# Interface edits in a minibinder against a clostridial thioredoxin

## The starting interface

The starting design was a helical minibinder of 71 residues, modelled against a thioredoxin from Clostridia.

Target sequence: MTPVTITKENFAELVERAEKPVLVDFWAPWCVYCRRIGPAVDQIAQQYDGQLVVGKVNIDEQPELEERFQVDTIPTLLLFRNGQAGEPLIAPGSKAQIVDWAGL

Starting binder sequence: ESKVERFKRRLERVLIRVLKNGGKPTEDDYEMLELIENDVESADLSKEEKDDFYEEYQEVMEILRELEAAQ

Every structure and effect described here comes from prediction, not measurement.

Binder helix 1 faced a largely acidic surface, where Lys3 formed a salt bridge with target Asp60, Arg6 and Arg10 with target Glu66, and Arg13 and Arg17 with target Asp72. On helix 2, Met32, Leu35 and Ile36 lay over target Asp72 and Thr73, while Asp39 hydrogen-bonded to target Thr73 and the backbone of target Ile74. The binder's Phe7, Asp39, Ser42 and Ala43 gathered around target Trp30. Each variant was made from the running best and compared with it.

## Helix 1 and the acidic patch

The first variant changed arginine 6 to valine and arginine 13 to lysine, and predicted binding was reduced. No reliable pose emerged. Arg6 had bound target Glu66 and the Ile59 backbone, and Arg13 target Asp72 and the Val71 backbone. Valine has no polar side chain, and lysine offers fewer hydrogen bond donors than arginine, so either edit could have mattered.

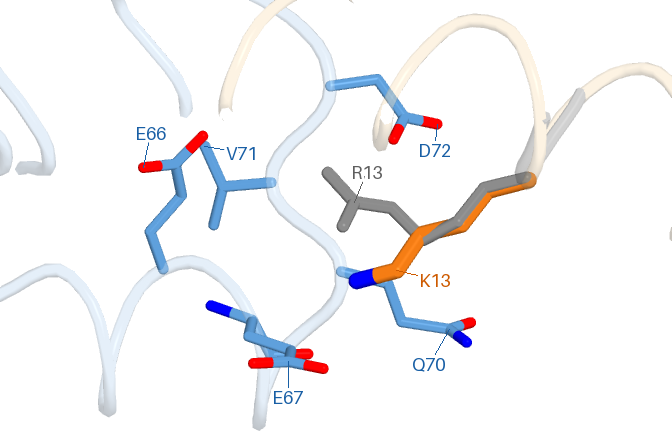
Arginine 13 to lysine, laid onto the earlier pose near target Glu66, Val71 and Asp72, with the old side chain gray, the new one orange and target residues blue. In every panel, a dashed line is a polar contact in that particular model; a bond that most other predictions lack is treated as absent in the text.

Changing lysine 3 to arginine and arginine 9 to aspartate gave a variant expected to be a weaker binder. Its placement was also uncertain. Lys3 had paired with target Asp60, whereas Arg9 had only grazed target Glu67. An aspartate near that acidic surface may have been repelled.

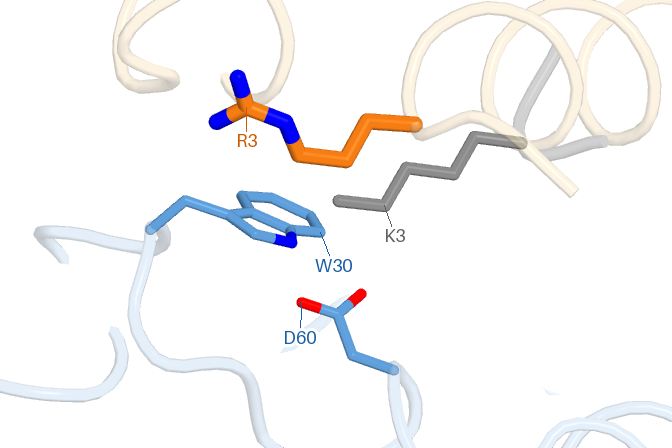
Lysine 3 to arginine, with target Trp30 and Asp60.

## Helix 2 and the surface around target Trp30

Methionine 32 to threonine, with glutamate 37 to leucine, came out behind in the prediction. The complex could not be modelled with confidence. Glu37 had made no lasting contact, but Met32 had covered target Asp72 and Thr73, which a small polar threonine might do poorly.

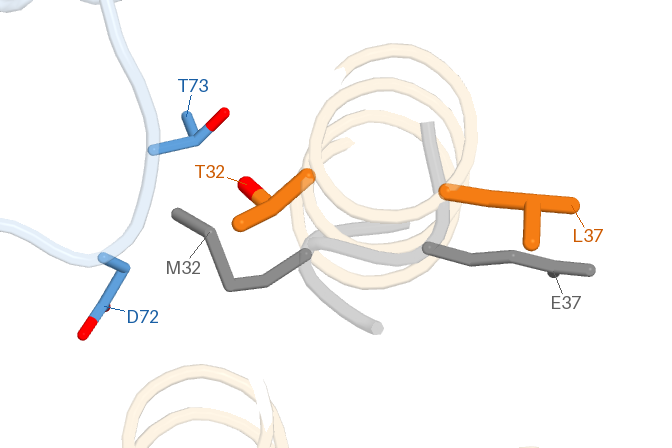
Methionine 32 to threonine and glutamate 37 to leucine, with target Asp72 and Thr73.

The next variant combined glutamate 31 to phenylalanine, isoleucine 36 to methionine and aspartate 39 to asparagine. Predicted binding was greatly improved, and it became the running best. Met36 reached target Thr73 as well as Asp72. Asn39 lost its contacts with target Thr73 but kept those with Trp30 and the Ile74 backbone, while Phe31 made no steady contact. Elsewhere, Val14 gained target Asp72 and Leu35 gained target Ala91, although Arg6 and Arg10 lost backbone hydrogen bonds. Broader packing and less negative charge may both have helped, but no edit was tested alone.

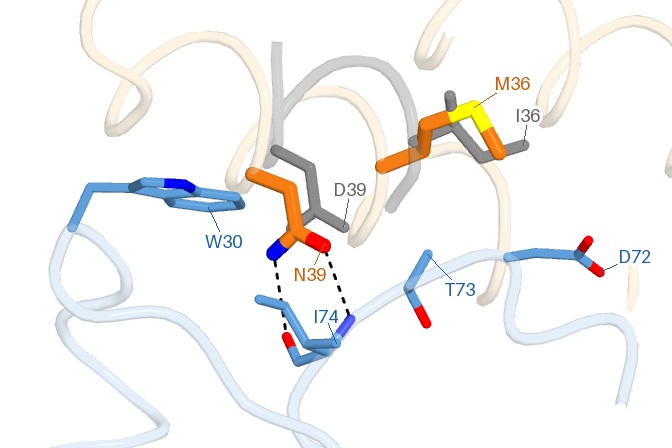
Aspartate 39 to asparagine and isoleucine 36 to methionine, with target Trp30, Asp72, Thr73 and Ile74.

Aspartate 44 to proline, in the loop after helix 2, scored far above the running best and was carried forward. The aspartate had only brushed target Trp30, whereas the proline packed against it. Its nonpolar ring probably suited the indole better than a carboxylate did, and may also have stiffened the loop.

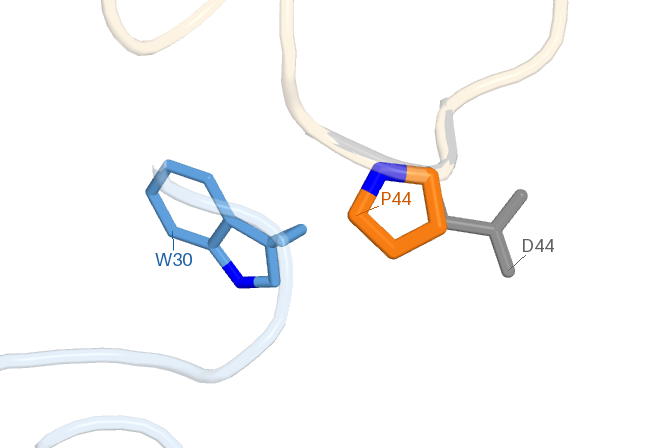
Aspartate 44 to proline, with target Trp30.

With serine 42 to valine, predicted binding was reduced. Both residues rested on target Trp30, so the contacts did not explain the difference. Branching close to the backbone may have been awkward at this helix end.

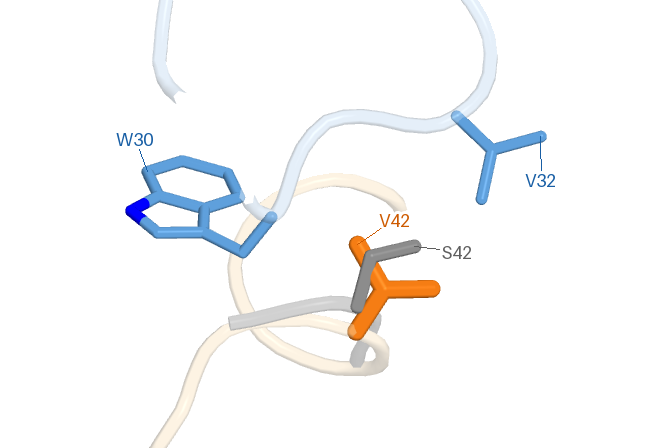
Serine 42 to valine, with target Trp30 and Val32.

Arginine 17 to phenylalanine, methionine 36 to phenylalanine and asparagine 39 to tyrosine together were expected to give a much weaker binder. The pose changed. Phe17 met target Thr73 instead of pairing with Asp72, and Phe36 moved from target Asp72 and Thr73 to Trp30. Tyr39 touched target Trp30 and Asp60 but lacked the bond to the Ile74 backbone. The original arrangement apparently could not accommodate this set of rings.

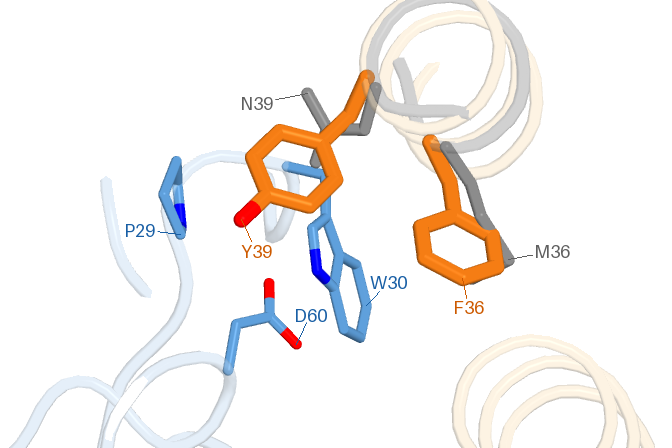
Asparagine 39 to tyrosine and methionine 36 to phenylalanine, with the old binder laid onto the new pose near target Pro29, Trp30 and Asp60.

Arginine 9 to histidine, paired with leucine 35 to tyrosine, scored below the running best. Arg9 had by then formed a salt bridge with target Glu66, and His9 hydrogen-bonded to target Glu67 instead. Tyr35 added target Tyr33 to the leucine's contacts, and Arg6 and Arg13 gained salt bridges to target Glu66 and Glu67, respectively. These gains left the outcome without a clear explanation, though losing the charge at position 9 may have contributed.

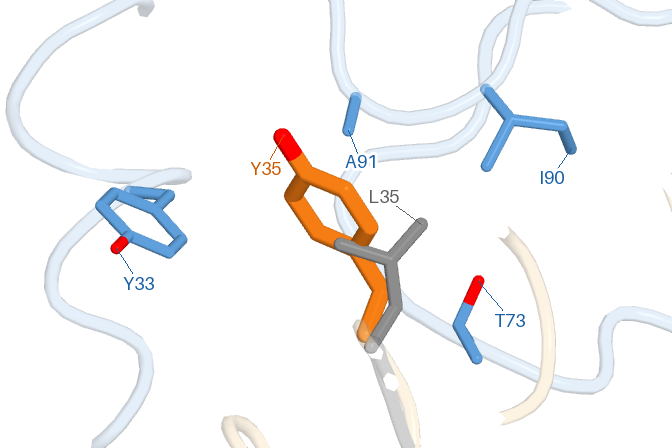
Leucine 35 to tyrosine, with target Tyr33, Thr73, Ile90 and Ala91.

Asparagine 38 to aspartate and serine 42 to glutamine came out ahead in the prediction, and both were retained. Position 38 lay against target Tyr33 before and after. Gln42 kept the contact with target Trp30 and extended to target Val32, packing on it and hydrogen-bonding to its backbone. That polar reach, which neither serine nor valine offered, was a plausible but unisolated source of the gain.

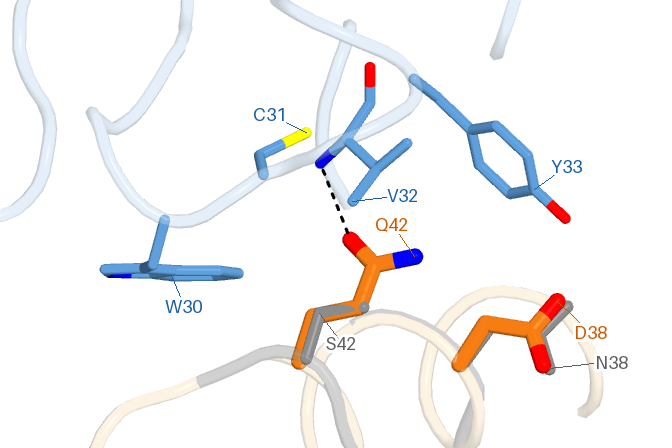
Serine 42 to glutamine and asparagine 38 to aspartate, with target Trp30, Val32 and Tyr33.

## The contact face and its periphery

When arginine 10 to methionine was combined with alanine 43 to valine, predicted binding was greatly reduced. No dependable pose was found. Arg10 had lain across target Glu66 and Asp72, forming a salt bridge to Glu66 that methionine could not replace. Valine may also have crowded the spot where Ala43 met target Trp30.

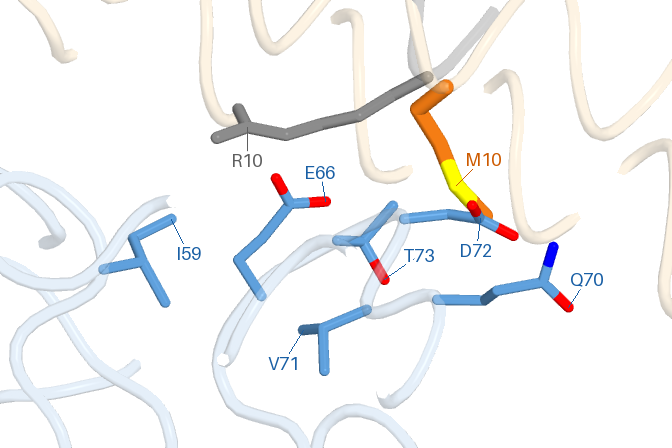
Arginine 10 to methionine, laid onto the earlier pose near target Glu66, Asp72 and Thr73.

Lysine 3 to methionine, with methionine 32 to isoleucine, scored above the running best and replaced it. Met3 gave up the salt bridge to target Asp60 and only skimmed that residue and target Trp30. Ile32 kept target Asp72 but lost Thr73 and Ile90, and Arg6 left target Pro63. These losses did not account for the gain, but they suggested that the Lys3 salt bridge was dispensable.

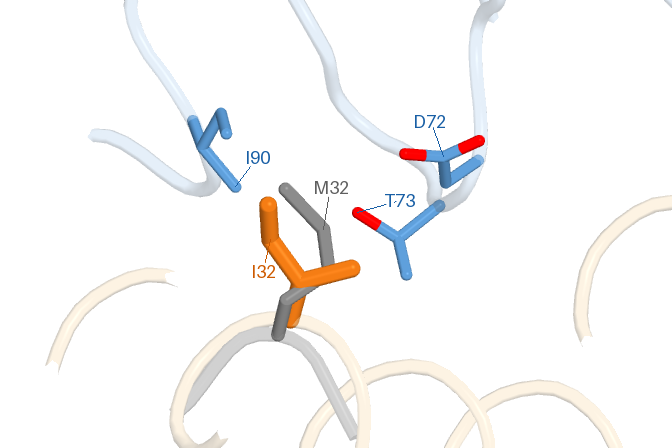
Methionine 32 to isoleucine, with target Asp72, Thr73 and Ile90.

Serine 2 to threonine and glutamate 55 to alanine left predicted binding essentially unchanged, and neither was kept. These positions, at the chain's start and on helix 3, had no steady target contact before or after.

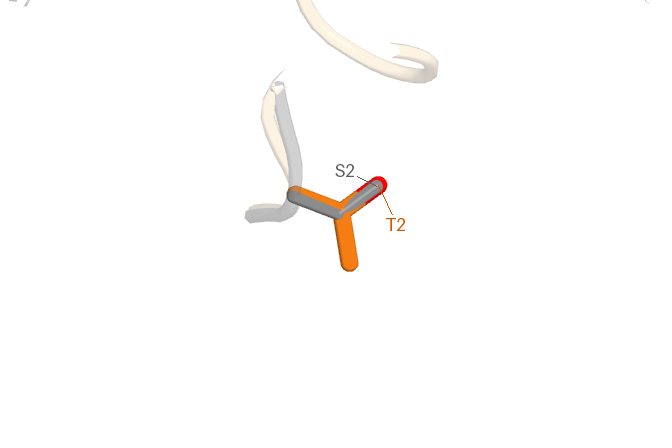
Serine 2 to threonine, with no target residue close enough to draw.

Glutamate 34 to aspartate, with glutamate 59 to arginine, came out about level in the prediction and was not adopted. Neither position engaged the target, which probably explained why even the charge reversal on helix 3 mattered little.

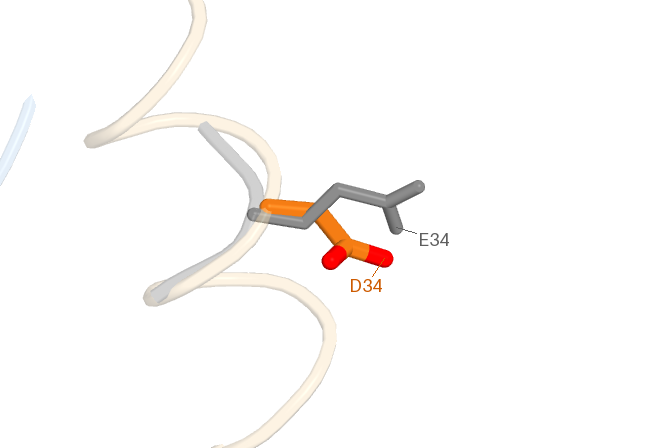
Glutamate 34 to aspartate, with no target residue within drawing range.

A variant carrying arginine 9 to asparagine and arginine 13 to asparagine was expected to be a far weaker binder. Both arginines had paired with target Glu66, and Arg13 had also held target Asp72, Gln70 and the Val71 backbone. The shorter, neutral asparagines made no lasting contact. Arg6 picked up target Pro63 and Glu66, but Val14, Ile32 and Met36 all lost target Asp72, suggesting that the arginines had helped seat the neighboring packing.

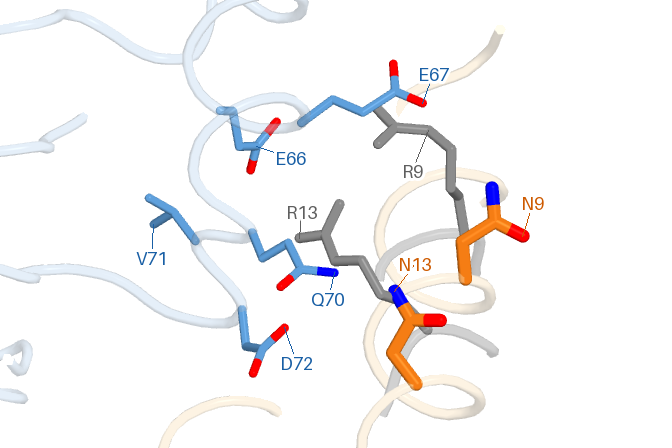
Arginine 13 to asparagine and arginine 9 to asparagine, with target Glu66, Gln70, Val71 and Asp72.

Isoleucine 32 to tyrosine, alanine 43 to methionine and proline 44 to asparagine came out far behind in the prediction. The binder had no convincing placement. Ile32 had rested on target Asp72, and Ala43 and Pro44 on target Trp30. Added bulk at 32 or 43, or loss of the proline ring, could each have disturbed the fit.

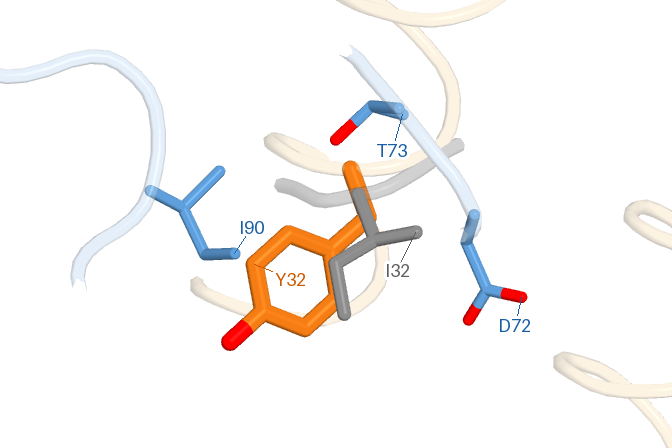
Isoleucine 32 to tyrosine, with target Asp72, Thr73 and Ile90.

Predicted binding was reduced by arginine 9 to lysine, arginine 17 to valine and alanine 43 to threonine together. Lys9 paired with target Glu67 rather than Glu66, Val17 lost the salt bridge to target Asp72, and Thr43 stayed on target Trp30. Arg6 regained its bond to the target Ile59 backbone, but Arg10 and Ile32 lost some packing, and binder Glu1 approached the like-charged target Glu67. Poorer charge pairing was a plausible cause.

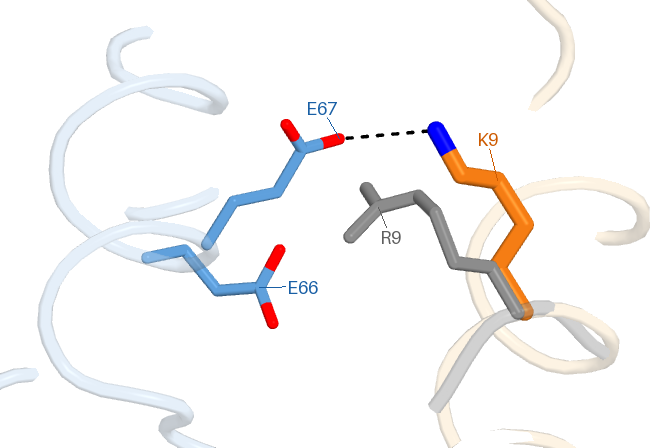
Arginine 9 to lysine, with target Glu66 and Glu67.

Tyrosine 30 to leucine scored about the same as the running best and was set aside. Neither side chain at this helix 2 position made steady contact with the target.

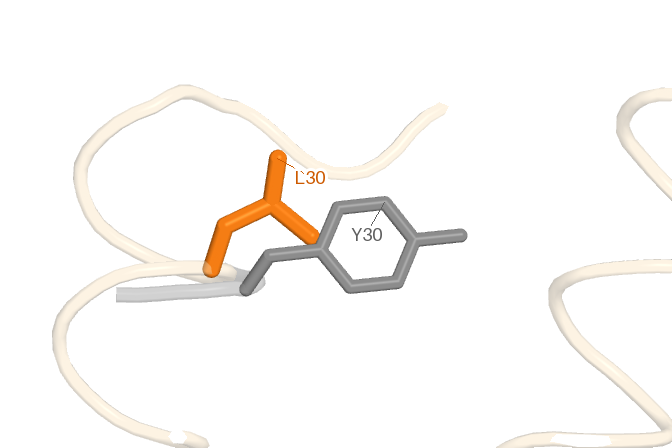
Tyrosine 30 to leucine, with no target residue near enough to show.

Lysine 50 to arginine and aspartate 52 to glutamate left predicted binding much as it was, so the running best stood. Both edits preserved charge on helix 3, and neither position engaged the target.

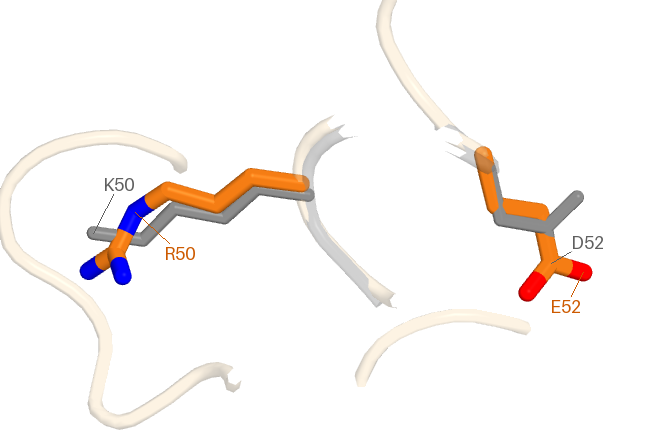
Lysine 50 to arginine and aspartate 52 to glutamate, with no target residue close enough to draw.

## The interface as a whole

The best design carried Met3, Phe31, Ile32, Met36, Asp38, Asn39, Gln42 and Pro44. It was expected to be a much stronger binder than the starting design, and its interface was confidently modelled. In this complex, Arg6 paired with target Asp60 and Phe31 packed against target Ile90.

Final binder sequence: ESMVERFKRRLERVLIRVLKNGGKPTEDDYFILELMEDNVEQAPLSKEEKDDFYEEYQEVMEILRELEAAQ

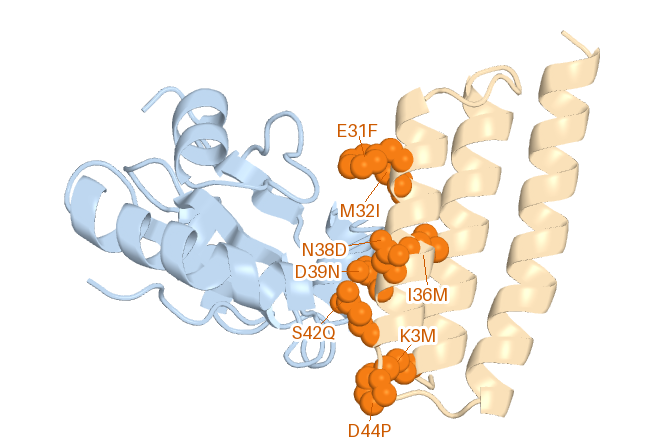
The final complex, with the target pale blue, the binder pale orange and side chains that differ from the start as orange spheres.

The predictions favored arginines at binder positions 9, 10, 13 and 17, facing target Glu66 and Asp72. Every variant that replaced one fell behind, although each carried more than one edit. Beside them, aliphatic side chains at 14, 32, 35 and 36 covered target Asp72, Thr73 and Ala91.

Around target Trp30, the favored arrangement was Phe7, a small Ala43 and Pro44, the proline being the only gain traced to a single edit. Amides at 39 and 42 suited the exposed backbone of target Ile74 and Val32.

The predictions argued against valine at 42 and, less directly, against removing positive charge from the middle of helix 1, enlarging position 43, or placing aromatic rings at 32, 35, 36 or 39. The edits tried on helix 3 made little predicted difference.